# Mutating an antibody Fv against a glyoxalase-like domain

The target is a glyoxalase/bleomycin resistance-like N-terminal domain-containing protein from Pseudomonadota, possibly just one domain of it. The site is a patch of loops and adjoining helices, with charged, polar and nonpolar side chains.

Target sequence: MTRMIFVNMPVTDLGASMAFYQALGFENNPTFTDETAACMVWSETISVMLLTHDKWRTFTSRPIPPATPVR

Starting Fv, heavy chain (HC) and light chain (LC): VH: EVQLVESGGGLVKPGGSLRLSCAASGFTFSDHRMHWVRQAPGKGLEWVSSIGPDGSTTYYADSVKGRFTISRDNSGNSLFLQMNSLRVEDTAVYYCARLVEIEFGGFLVSVLANWGQGTLVTVSS VL: QSVLTQTPSASGTPGQRVTISCSGSRSDFKSRSIYWFQQFPGAAPQLLIYRNDERPSGVPARFSGSKSDTSASLAISGLRSEDEAHYYCAAYDHSINGYVFGGGTKVTVL

The two are predicted to dock like this:
């Protein structure tokens, strides 16, 4: 099993932060990128999740996923 | 039952002002980003503005910056759009829309899933 | 500023498959997630597809989405008269911190 690391980072301006990480050589993964979160990929096993402050707040109160999640 | 009900539309002359309201019910209003989206008669959808859950983060389309102000009253479950210096091209149905989180594969993804029925703003001399 | 381009119309007879396209004018299109909205005359838009190909609860399986690096598609299989509506693609544009909509496609059922 390959270990994956997702580093979650709250940011004030998601678009500006995405541009900053792209300039450093990260690539955006659109599968996990929306209005509140951007997945920026460094390697096959290392990614940074850039999160708006509102999205960041949800990580301490996140509900348990349903038994039959949408794929 | 989620409901979003817009009000405050009407006829106004160019250069005038109008304030739109959106009454929210059926969900915890203060947990959600809210958007205004407009549609000119016979035309497509155009995003106007958004506001974060606590009201501190706002964004505007270039076409309305400096003229429109989005705000919210979380204790009154209401979203507002103050429209100043109105132009004929601001004529549209204005929709209030809610950013909803949907469970996907152990993640929460955000989608613009709930829309009101809209309120018509007509800017005409 | 981003532009999403849709063909203005499409048509089919009941039972046929209709495909609607949406393409971006900028190179960052491949990094965008595409939404589709259905709008009946006189009504508000309704979310039909999110994340390129996911259906929210209550949307029939005959609606399907797909996306490549340069375009996105909505397919309606088994076309029905109640599918006659306008269809809009949309994406969130992080450079403006807002949504961009396509011009819409009117689907006519003959």

Numbering runs sequentially along each chain, and antibody residues carry an HC or LC label. All structures and binding effects here are predictions, and however plausible, none has been measured. Each candidate is built on and compared with the incumbent, the best design so far. Initially that is the starting Fv, which the calculation cannot place reliably on the target.

## LC p.Tyr50Ser/p.Tyr99Asp

This pair is disfavored by the calculation. It replaces aromatic rings in the framework (LC 50) and CDR-L3 (LC 99) with small polar groups. Neither design docks convincingly, so there are no contacts to explain the result.

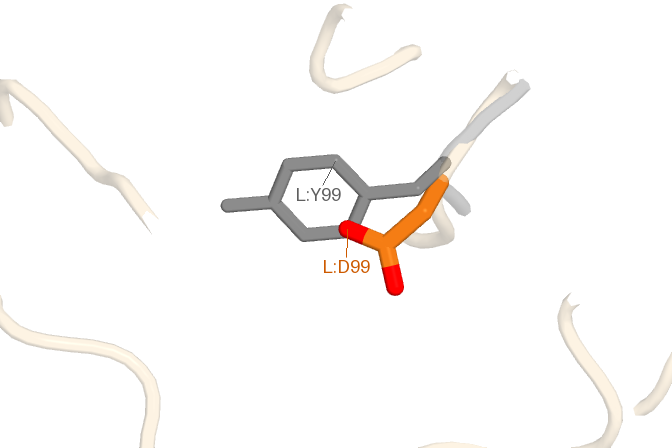
LC p.Tyr99Asp, with the old binder overlaid on the new pose and the old side chain gray and the new orange; target residues, blue in close-ups, are too distant to appear. Throughout, dashed lines are the polar contacts of just the one model drawn; a bond that most other predictions lack is treated as absent in the text.

## HC p.Gly105Arg / LC p.Ser31Asn

The calculation favors this candidate, which becomes the incumbent. A credible pose emerges, with HC Arg105 in CDR-H3 lying against target Phe32 and LC Asn31 in CDR-L1 against target Asn28. Both side chains are larger than their predecessors and may supply missing surface, but their contributions cannot be separated.

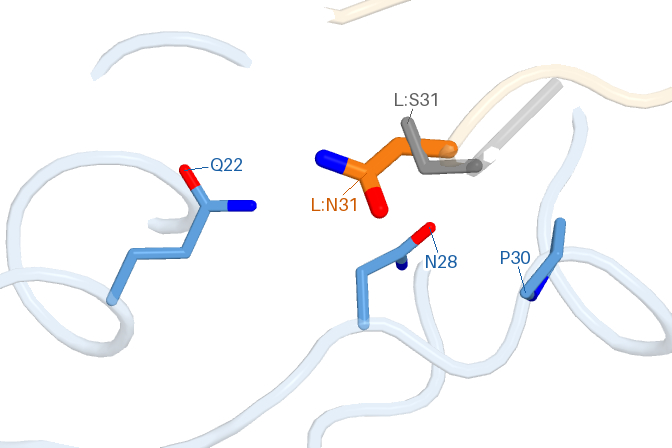
LC p.Ser31Asn with target Gln22, Asn28 and Pro30.

## HC p.Arg33Glu/p.Leu99Val

These mutations are strongly disfavored. In the incumbent, HC Arg33 in CDR-H1 forms a salt bridge with target Glu35, and HC Leu99 in CDR-H3 rests against the same glutamate. The candidate has no dependable pose. Putting acid against acid is a likely problem, though the shorter valine could also leave a gap.

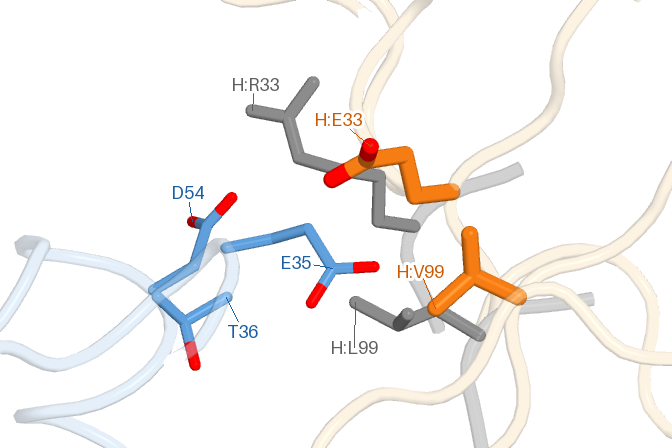
HC p.Arg33Glu/p.Leu99Val with target Glu35, Thr36 and Asp54.

## HC p.Leu108Trp

The calculation has essentially no preference here, so HC Leu108 stays. This CDR-H3 position keeps its backbone hydrogen bond to target Lys55. Tryptophan adds packing against target Pro65, but HC Arg105 loses its packing on target Phe32, and the two changes may cancel.

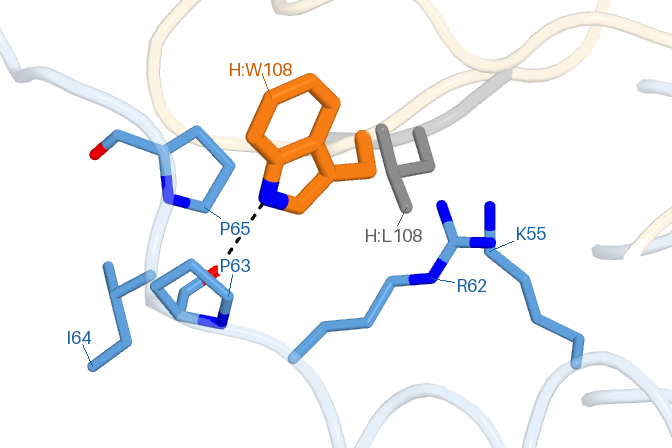
HC p.Leu108Trp with target Lys55 and Arg62 through Pro65.

## HC p.Pro53Gln

Glutamine is favored and is carried forward. Like the proline, it sits in CDR-H2 against target Asp54, while LC Arg51 loses a hydrogen bond to the backbone of target Thr33. The contacts do not explain the gain, although removing proline's ring might let the loop settle more comfortably.

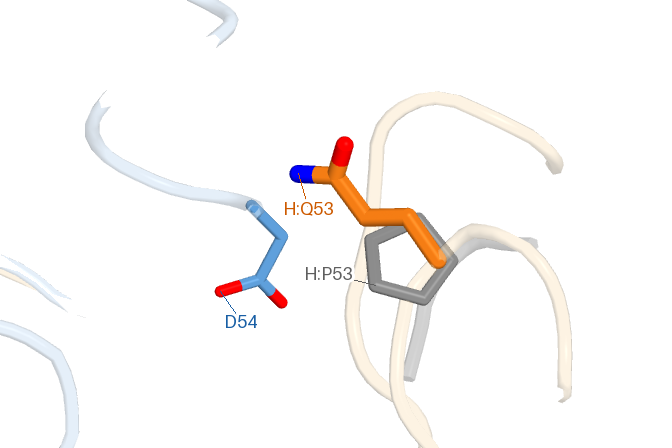
HC p.Pro53Gln with target Asp54.

## LC p.Ser33Asn

This mutation is strongly favored by the calculation and joins the incumbent. Serine at this CDR-L1 position hydrogen-bonds to the backbone of target Pro30. The longer asparagine keeps that bond and also reaches the backbone of target Thr33.

Elsewhere, LC Arg51 regains its bond to target Thr33, LC Asn97 bonds to target Asp13, and HC Gln53 makes a backbone hydrogen bond to target Asp54. Meanwhile, HC Phe104 loses packing on target Thr31 and Phe32, and HC Arg105 on Phe32. The amide seems to reseat the Fv, trading some packing for a wider polar network.

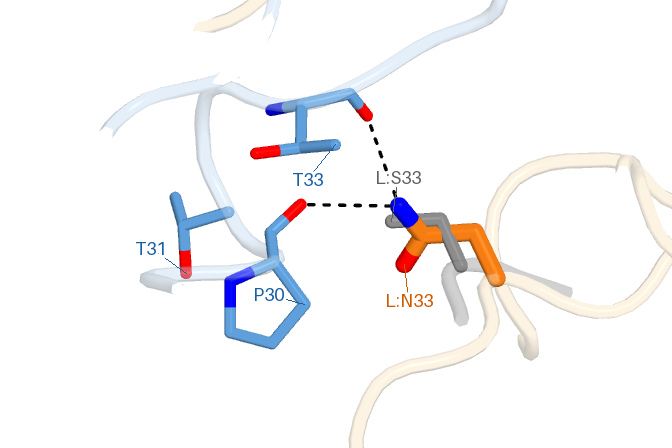
LC p.Ser33Asn with target Pro30, Thr31 and Thr33.

## HC p.Arg105Gly/p.Ser110Asp

The calculation strongly disfavors this CDR-H3 pair. HC Arg105 only grazes target Thr31, and glycine makes no lasting contact. HC Asp110 preserves the serine's hydrogen bonds to target Asp34 and Thr36 and adds a salt bridge to target Lys55, but brings a negative charge close to Asp34.

Bonds from HC Gln53 to target Asp54 and from LC Asn97 to target Gly15 also disappear. Repulsion may outweigh the new bridge, though glycine could also loosen the loop.

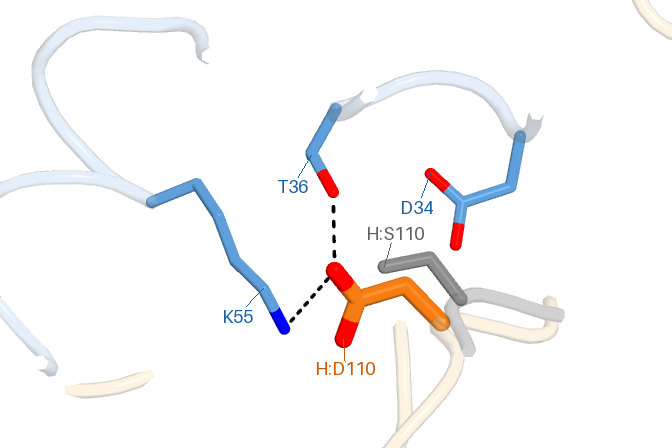
HC p.Ser110Asp with target Asp34, Thr36 and Lys55.

## HC p.Tyr59Ala

Alanine is disfavored. HC Tyr59 in CDR-H2 just brushes target Thr12 and Asp13, and truncating it removes that contact. So light a touch hardly explains the result; the ring may also support nearby antibody loops.

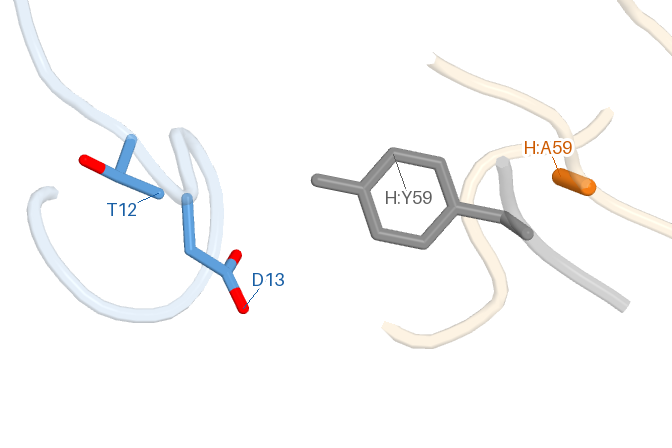
HC p.Tyr59Ala with target Thr12 and Asp13.

## HC p.Val109Ser / LC p.Asn33Thr

This combination is disfavored by the calculation. HC 109 in CDR-H3 stays marginal to target Asp34, and LC Thr33 keeps the bonds to the backbone of target Pro30 and Thr33. Packing returns between HC Phe104 and target Phe32 and between LC Asn31 and target Asn28.

However, the hydrogen bonds gained earlier by HC Gln53, LC Arg51 and LC Asn97 are lost. That suggests the wider network matters, although either mutation could be disturbing it.

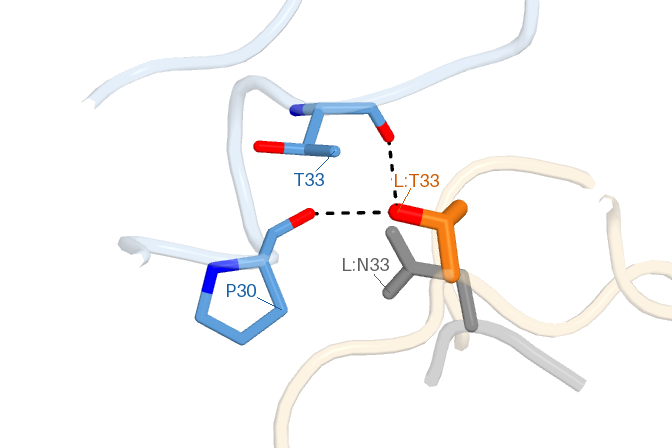
LC p.Asn33Thr with target Pro30 and Thr33.

## LC p.Asn97Lys

Lysine here is strongly disfavored. LC Asn97 in CDR-L3 hydrogen-bonds to target Asp13 and the backbone of target Gly15, whereas lysine offers only a salt bridge to Asp13. HC Arg33 shifts its packing from target Glu35 to Thr36, and HC Gln53 loses its bond to target Asp54. New packing on target Thr31 by HC Phe104 and LC Arg51 does not compensate. A compact amide apparently fits better than a long cation.

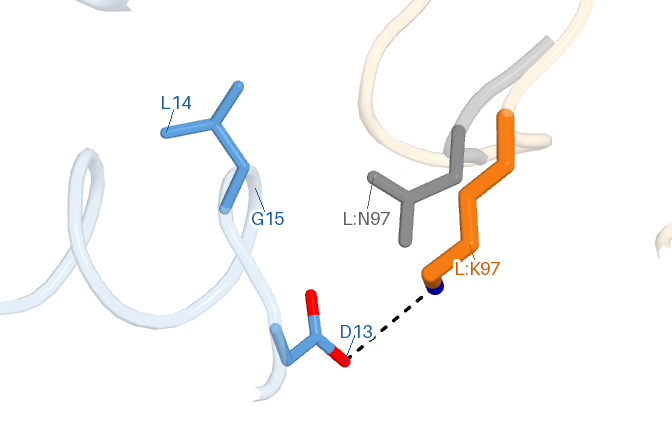
LC p.Asn97Lys with target Asp13, Leu14 and Gly15.

## HC p.Gln53Leu

Leucine is neither favored nor disfavored, and glutamine stays. Both pack against target Asp54 and make the same backbone hydrogen bond to it. The glutamine's amide therefore looks dispensable, consistent with the earlier gain coming from the removal of proline.

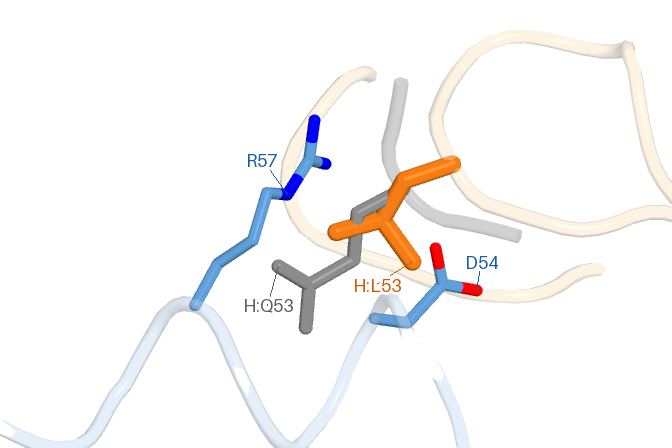
HC p.Gln53Leu with target Asp54 and Arg57.

## HC p.Asp54Ile

The calculation strongly disfavors isoleucine. HC Asp54 in CDR-H2 forms a salt bridge with target Arg57, while its replacement merely skims target Asp54. This single mutation points to the charge pair as important, since a hydrocarbon side chain cannot complement arginine's charge.

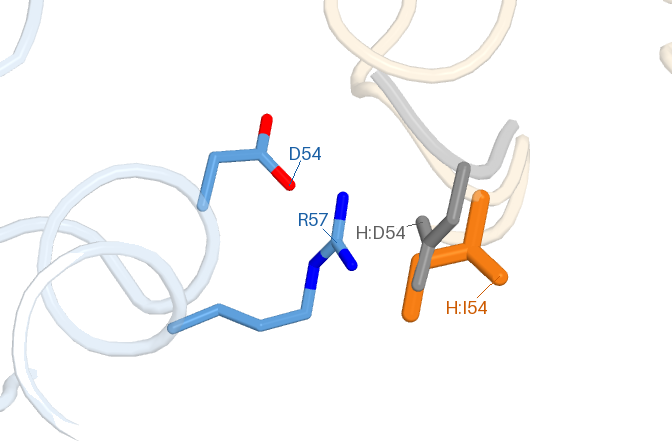
HC p.Asp54Ile with target Asp54 and Arg57.

## HC p.Leu99Phe / LC p.Asn97Gly

Together these are strongly disfavored, and no reliable pose remains. Phenylalanine may crowd the spot where HC Leu99 meets target Glu35, while glycine lacks the side chain LC Asn97 presents to target Asp13 and Gly15. Either could be responsible.

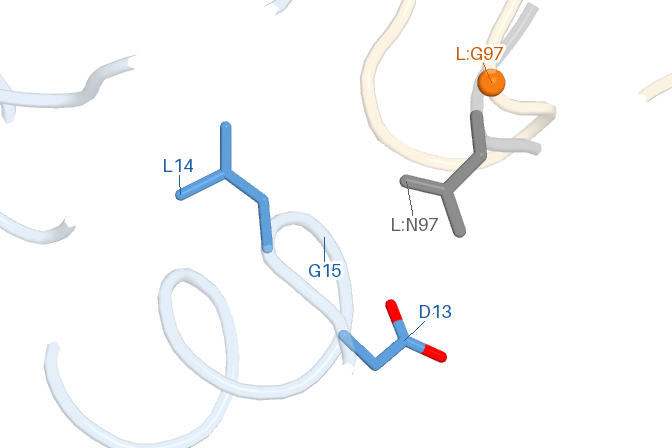
LC p.Asn97Gly with target Asp13, Leu14 and Gly15.

## HC p.Arg33Asp / LC p.Asn31Trp

This candidate is strongly disfavored and cannot be docked with confidence. In the incumbent, HC Arg33 bridges target Glu35 and Asp54, while LC Asn31 only lightly touches target Asn28 and Pro30. Charge reversal is the likelier cause, echoing HC p.Arg33Glu, but neither reversal is tested alone and tryptophan's bulk may contribute.

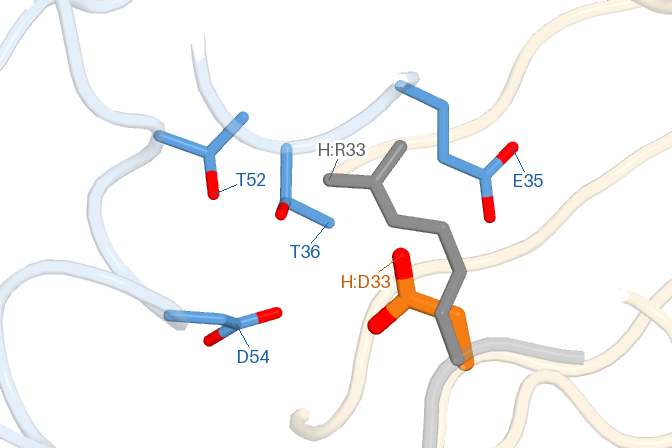
HC p.Arg33Asp with target Glu35, Thr36, Thr52 and Asp54.

## LC p.Asn31Tyr/p.Arg32Leu

The calculation favors this CDR-L1 pair, making it the incumbent. Where asparagine made glancing contact, LC Tyr31 packs against target Glu27 and Asn28 and hydrogen-bonds to Glu27. LC 32 has no persistent target contact as either residue. Tyrosine's reach and hydroxyl offer a plausible explanation, though an indirect contribution from leucine remains possible.

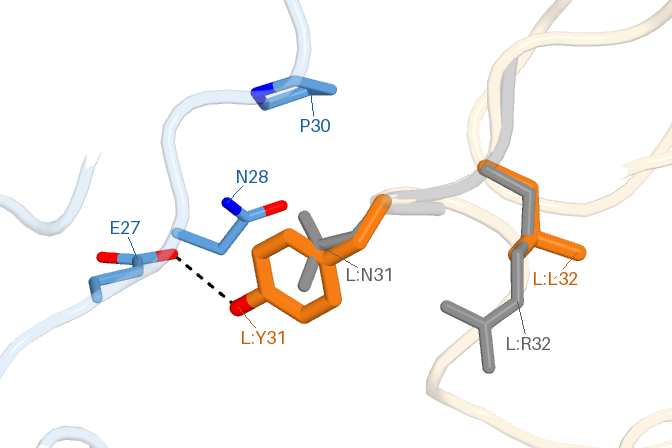
LC p.Asn31Tyr/p.Arg32Leu with target Glu27, Asn28 and Pro30.

## HC p.Phe104Asn / LC p.Asn33Asp

These mutations are strongly disfavored, leaving the pose uncertain. HC Phe104 in CDR-H3 has only a fleeting contact with target Thr31, whereas LC Asn33 bonds to the backbone of target Pro30 and Thr33. Aspartate has a similar shape but cannot donate side-chain hydrogen bonds to backbone carbonyls. That may be the problem, although losing the phenylalanine could also reshape CDR-H3.

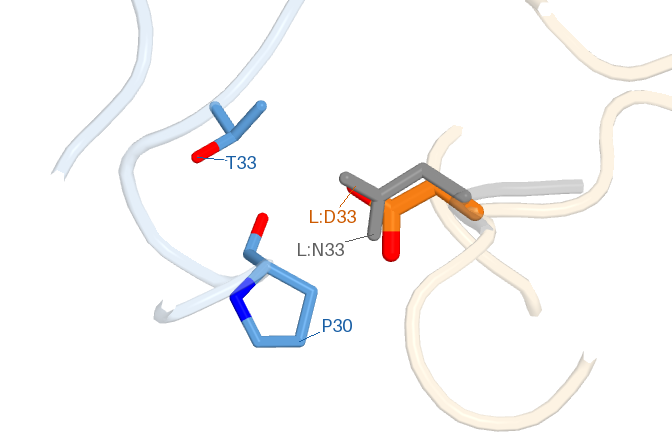
LC p.Asn33Asp with target Pro30 and Thr33.

## The resulting design

The best design carries HC p.Pro53Gln/p.Gly105Arg and LC p.Ser31Tyr/p.Arg32Leu/p.Ser33Asn. The calculation strongly favors it over the start and models its interface with confidence.

Final sequence: VH: EVQLVESGGGLVKPGGSLRLSCAASGFTFSDHRMHWVRQAPGKGLEWVSSIGQDGSTTYYADSVKGRFTISRDNSGNSLFLQMNSLRVEDTAVYYCARLVEIEFRGFLVSVLANWGQGTLVTVSS VL: QSVLTQTPSASGTPGQRVTISCSGSRSDFKYLNIYWFQQFPGAAPQLLIYRNDERPSGVPARFSGSKSDTSASLAISGLRSEDEAHYYCAAYDHSINGYVFGGGTKVTVL

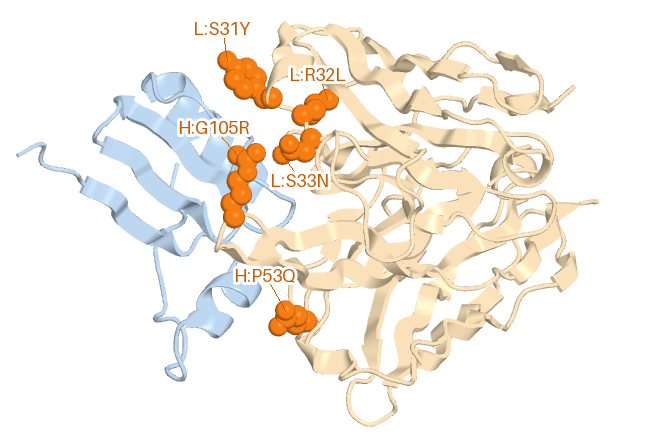
The final complex, with the target pale blue, the binder pale orange and side chains that differ from the start as orange spheres.

## What this target wants

The predictions favor a cluster around target Glu35: a cation at HC Arg33, which also pairs with target Asp54, hydrogen bonds from HC His35 and LC Tyr99, and packing from HC Leu99 and LC Tyr92. Target Arg57 and Lys55 take acidic partners, HC Asp54 and HC Glu101 respectively.

Along the backbone of target Pro30 to Thr33, the favored partners are hydrogen-bond donors, LC Asn33 and LC Arg51. Compact neutral groups suit LC 97, beside target Asp13 and Gly15, and apparently HC 110, beside target Asp34 and Thr36. LC Tyr31 extends the interface to target Glu27. HC Phe107 covers target Phe32 and LC His94 covers target Leu14 and Met18, though neither is tested by mutation.

HC 53 accepts glutamine or leucine, and HC 108 leucine or tryptophan. The predictions argue against isoleucine at HC 54, lysine at LC 97, alanine at HC 59 and, on evidence from paired mutations, acids at HC 33, HC 110 and LC 33. A new salt bridge is not predicted to help when it comes at the cost of the surrounding hydrogen bonds.